Designing a nanobody against a MafI family immunity protein

How does a binder grip a surface crowded with negative charge? This site on a MafI family immunity protein from Pseudomonadota mixes many glutamates with a few hydrophobic side chains, spread over helices, loops and a short strand. Covering the hydrophobic parts means taking water away from nearby carboxylates, which is costly. All structures and outcomes here are computed, with binding effects estimated from modelled interfaces and never measured.

Target sequence: MRDPEKIIRAALEELSGCFDDDTEANVRELLSSGEPGVALEVLSSQLVEFDIAVSEKVKKQLVLGARTMEIEIEELQDLKVL

Starting nanobody: EVQLVESGGGLVQAGGSLRLSCAASGFTVSNTWTGWYRQAPGKQRVVVASIYGRDSLLYANSVKGRFTISRDNAKNTVYLQMNSLKPEDTAVYYCARLDLGSRGATFSWGQGTQVTVSS

The two are predicted to dock like this:
Amino acid sequence: MRDPEKIIRAALEELSGCFDDDTEANVRELLSSGEPGVALEVLSSQLVEFDIAVSEKVKKQLVLGARTMEIEIEELQDLKVL
Amino acid sequence: EVQLVESGGGLVQAGGSLRLSCAASGFTVSNTWTGWYRQAPGKQRVVVASIYGRDSLLYANSVKGRFTISRDNAKNTVYLQMNSLKPEDTAVYYCARLDLGSRGATFSWGQGTQVTVSS
């Protein structure tokens, strides 16, 4: 339940097809290599940079992921909600 | 060839400060994820702080408010200002670069610099 990798994978499923570049694949690789904090930073940075709005559910999942890992990613508060 | 050279580590009393530097070559720090990891004896290497693009900053909660990551693009160097140091901050600190490309995510690492905080 409180597995940050699973939380981020669930959010990625909701974001399938949102990226034109390799972001989704890179995030999945980072998760598989034991780097969920960096994966979350890369994901949130690309969502903000490309101005991609996410559902309230997805934003809550990403915030929960950061809290679970005990990290702060400053751009998470800048995510736009649909 | 990507190279990352850390400096600025040392022995410091609790409550003191250190500034770590990571001189990078073979890539441009302004366009690449660059960060600091640390590894305490007997523990896994963990991310401490990172900077990506213009505005993306990550901090471990244990260092937020005490550590500040920054970069100087003209010198191609990333810094970690460490204030209010605690004995639990004792670790080898590594500068890291993450290359994100069509062939996957690849980390490059410096050799590390020792930080020792005495009580």

Numbering is sequential along each chain, with no antibody scheme. Mutations are always in the binder, and each mutant is built on and compared with the reference, the best design so far.

What happens with G53->K, at a CDR2 glycine that has no lasting contact with the target?

Prediction: Computed binding goes up, and this mutant becomes the reference. The lysine hydrogen-bonds to target Q46, and its positive charge probably suits the acidic surroundings.

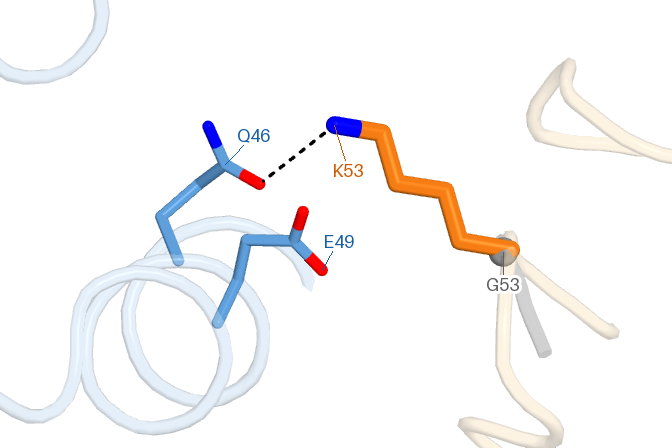
G53->K with target Q46 and E49; close-ups show the old side chain in gray, the new one in orange and target residues in blue. The close-ups each come from a single predicted structure, whose polar contacts are dashed; the text goes by what most predictions agree on, which may be fewer bonds.

Binder L58, in CDR2, rests against target E41, I71 and I73. What does L58->Y do?

Prediction: Computed binding goes down sharply. Tyrosine keeps those partners and adds target G37, while binder S102 loses its backbone hydrogen bond to target D22. The larger ring may shift how the binder sits.

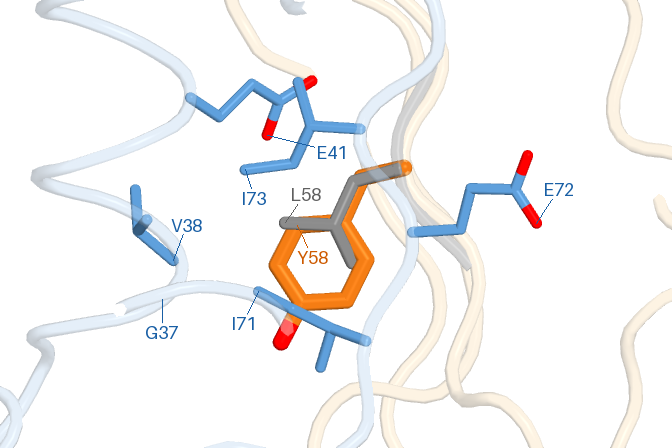
L58->Y with target G37, E41, I71 and I73.

In CDR3, binder L98 touches target L30. How does L98->G fare?

Prediction: Computed binding goes down. Glycine makes no stable contact, and although binder L100 now reaches target L30, hydrogen bonds to target Q46 and D22 disappear. Removing the leucine probably loosens the loop.

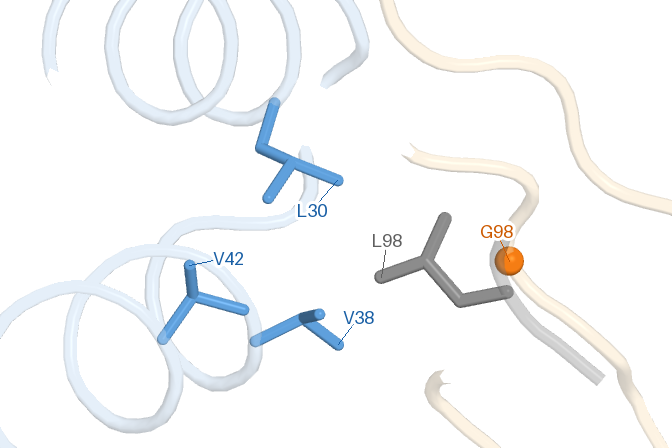
L98->G with target L30, V38 and V42.

What about L58->N, which replaces the leucine against target E41, I71 and I73 with a polar residue?

Prediction: Computed binding goes down a long way. The binder adopts a different pose, with asparagine hydrogen-bonding to target E35 and the backbone of target G34. This suggests that leucine helps anchor the original arrangement.

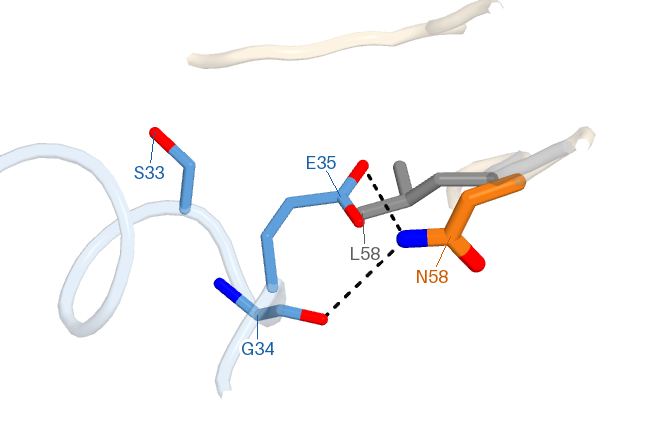
L58->N with target S33, G34 and E35, the old binder overlaid on the new pose.

Binder Y52 in CDR2 lies on target V42 and S45, and binder F107 in CDR3 on target L30 and E35. What follows from Y52->L + F107->N?

Prediction: Computed binding goes down steeply. The leucine touches target E41 instead, while the asparagine hydrogen-bonds to target E35 but leaves L30. Lost aromatic packing is a likely cause, though neither mutation can be blamed alone.

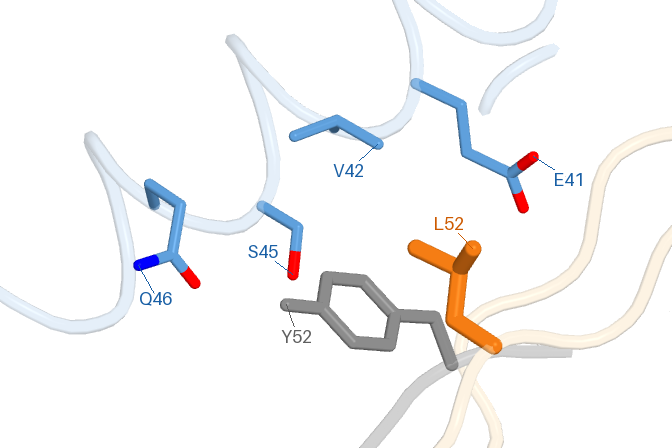
Y52->L with target E41, V42, S45 and Q46.

How does L58->I, an exchange of isomers, play out against target E41, I71 and I73?

Prediction: It sends computed binding far down. Isoleucine touches the same three residues, though binder S102 loses its bond to target D22. The local contacts do not explain so large an effect; branching nearer the backbone may fit poorly.

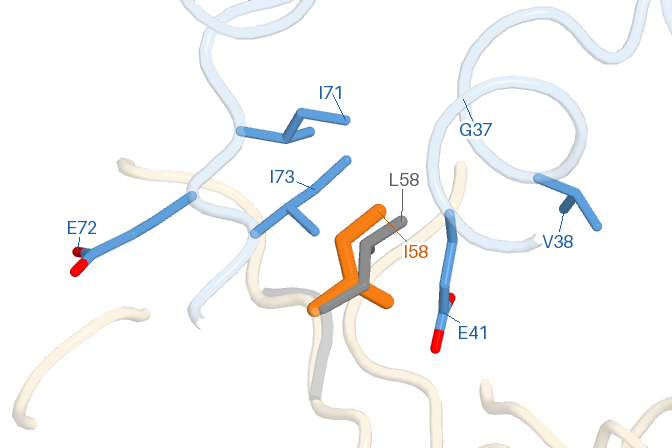
L58->I with target E41, I71 and I73.

Binder S56, in CDR2, hydrogen-bonds to target E41. What would you expect from S56->K?

Prediction: Computed binding goes down sharply. Lysine touches target S45 and forms a salt bridge with target E75, but the serine's bond and a distant one to target D22 are gone. Accommodating a long side chain here may cost more than its charge returns.

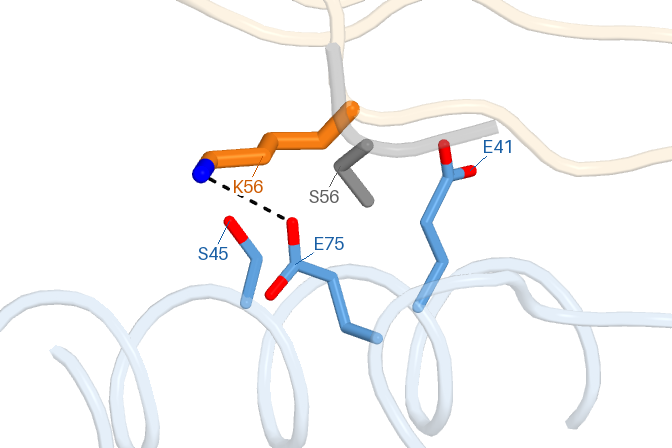
S56->K with target E41, S45 and E75.

Binder L57, also in CDR2, leans on target E74 and shares a backbone hydrogen bond with it. Where does L57->Y lead?

Prediction: Computed binding stays about level, so the reference stands. Tyrosine keeps both contacts, plausibly because backbone pairing depends little on this side chain. Binder S56 loses its bond to target E41 with no apparent net cost.

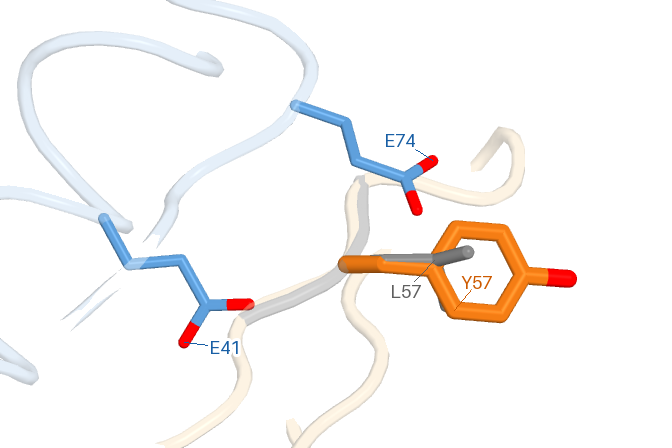
L57->Y with target E41 and E74.

Binder S50 in CDR2 hydrogen-bonds to target E41, and binder L98 meets target L30. What comes of S50->T + L98->N?

Prediction: Computed binding goes down heavily. The complex cannot be placed reliably, so there are no contacts to interpret, and the two mutations' effects cannot be separated.

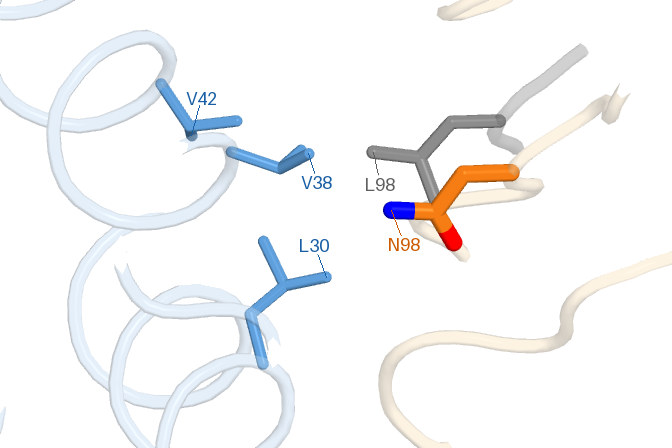
L98->N with target L30, V38 and V42.

What does Y52->F + L57->I do, given that the tyrosine covers target V42 and S45 and the leucine pairs with target E74?

Prediction: Computed binding goes up, and both mutations join K53 in the reference. Each position keeps its contacts. Binder R54 gains hydrogen bonds to target S45 and contact with V48, while binder K53, S56 and K64 lose polar links to target Q46, E41 and E74, respectively. The pair may let CDR2 settle differently, but neither can take the credit alone.

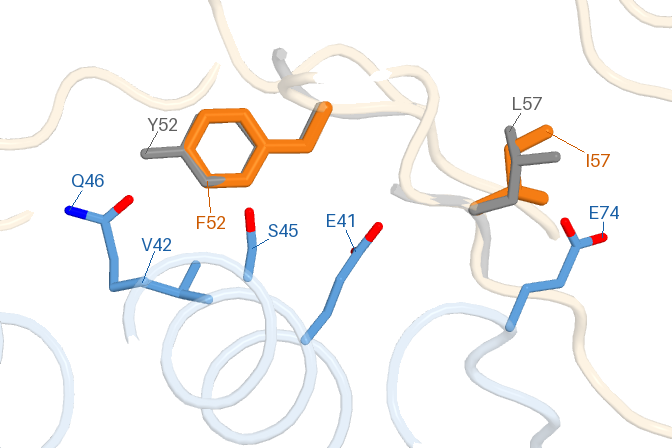
Y52->F + L57->I with target V42, S45 and E74.

Binder R54 now bonds to target S45, touches V48 and forms salt bridges with target E49 and E75. How does R54->F compare?

Prediction: Computed binding goes down. Phenylalanine retains only a contact with target E49, and the missing charge and hydrogen bonds probably account for the decline.

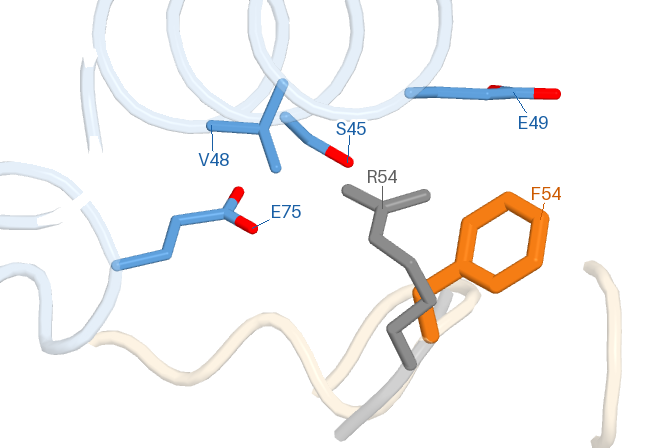
R54->F with target S45, V48, E49 and E75.

In CDR1, binder T34 has no consistent target partner. What is the effect of T34->V?

Prediction: Computed binding is essentially unchanged, and the reference keeps threonine. Valine finds no partner either, which likely explains the indifference.

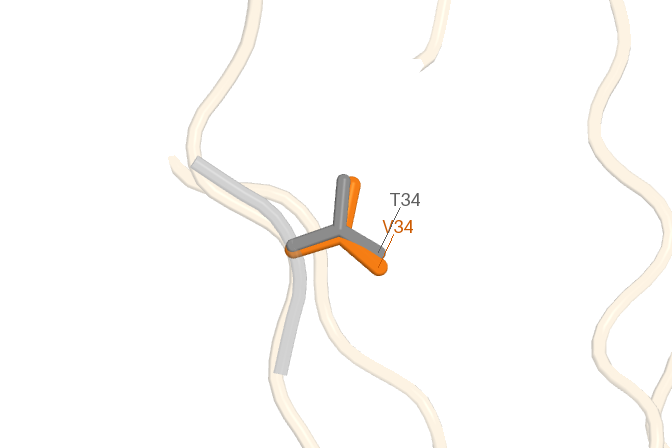
T34->V, with no target residue near enough to draw.

Binder S56 now hydrogen-bonds to target E75, while binder A105 in CDR3 touches target L30 and bonds through its backbone to target E29. What about S56->R + A105->P?

Prediction: Together they bring computed binding down. The arginine engages target S45, V48, E49 and E75, but binder R54 loses its hold on the first two. Proline touches target N26, E29 and L30 but has no backbone NH to donate. Competing arginines, the lost backbone bond or both could be responsible.

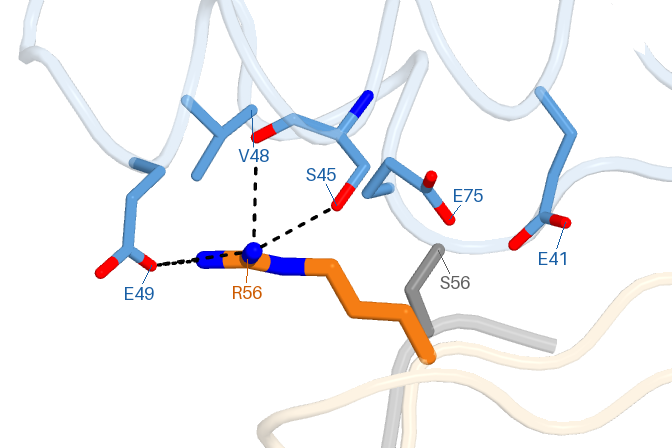
S56->R with target S45, V48, E49 and E75.

What happens when L58->V shortens the side chain facing target E41, I71 and I73?

Prediction: Computed binding goes down by a wide margin, although valine reaches all three. Contacts with target V48 and N26 are lost elsewhere. Alongside tyrosine, asparagine and isoleucine, this suggests that leucine's exact shape helps seat the binder.

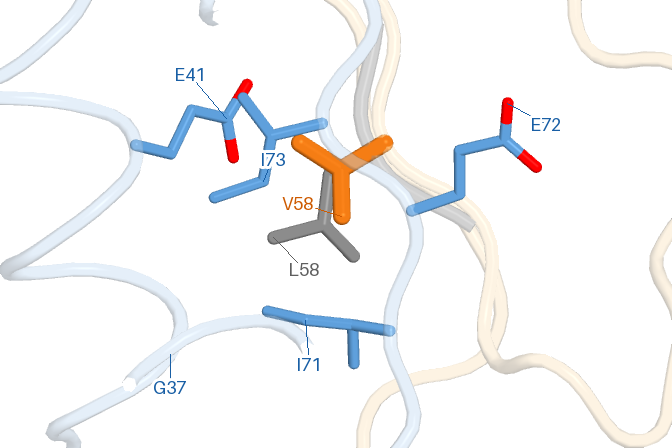
L58->V with target E41, I71 and I73.

Binder I57 lies against target E74 and pairs with its backbone. How does I57->K fare?

Prediction: Computed binding goes up, and K57 enters the reference. The pairing persists, and another hydrogen bond from the binder's backbone to target E74 replaces the packing. Binder W33 regains target E41 and binder K53 regains target Q46, while binder S56 loses its bond to target E75. Lysine forms no salt bridge, so its charge may help at longer range.

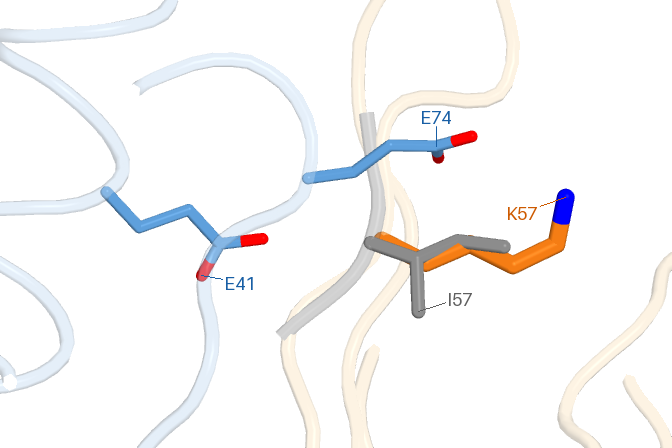
I57->K with target E41 and E74.

In CDR3, the backbone of binder S102 hydrogen-bonds to target D22. What does S102->T do?

Prediction: Computed binding holds roughly steady, and serine stays. Threonine only grazes target D22, and the backbone bond to target N26 passes from binder G101 to L100. The loop seems able to absorb the change.

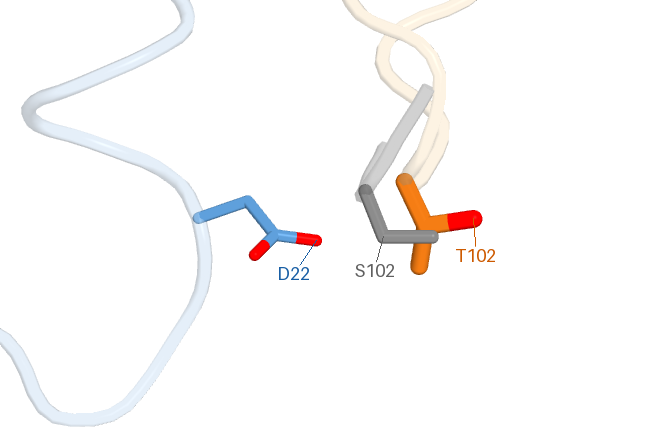
S102->T with target D22.

The best design of the series carries Y52->F + G53->K + L57->K relative to the start. Its computed binding is far higher, and its interface is predicted with confidence.

Final nanobody: EVQLVESGGGLVQAGGSLRLSCAASGFTVSNTWTGWYRQAPGKQRVVVASIFKRDSKLYANSVKGRFTISRDNAKNTVYLQMNSLKPEDTAVYYCARLDLGSRGATFSWGQGTQVTVSS

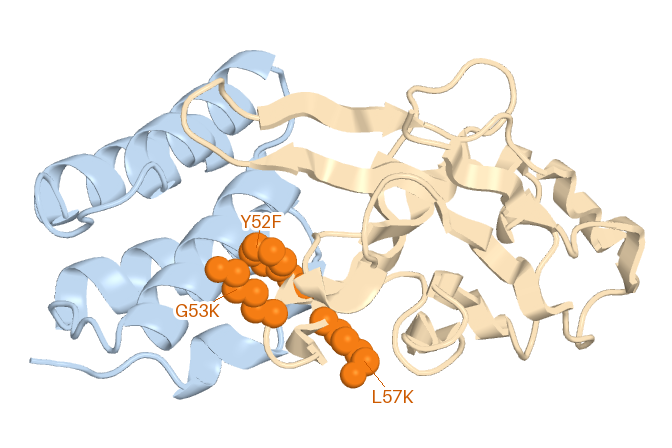
The whole final complex, with the target in pale blue, the binder in pale orange and side chains that differ from the start as orange spheres.

So what does this target want? The predictions favor a binder that pairs its backbone at positions 57, 59 and 61 with target E74, E72 and E70, and sets leucine at 58 against target E41, I71 and I73. They favor positive charge at binder positions 53, 54 and 57, with the arginine at 54 bridging target E49 and E75. They also favor hydrophobic cover, from binder F52 over target V42 and from binder L98 and F107 over target L30, while binder W33 and S50 supply hydrogen bonds to target E41.

The predictions argue against replacing binder L58, even with a close relative, stripping the side chain from 98, or removing the rings at 52 and 107 together. They also disfavor a long basic residue at binder position 56: even on this acidic surface, a new salt bridge can accompany weaker computed binding.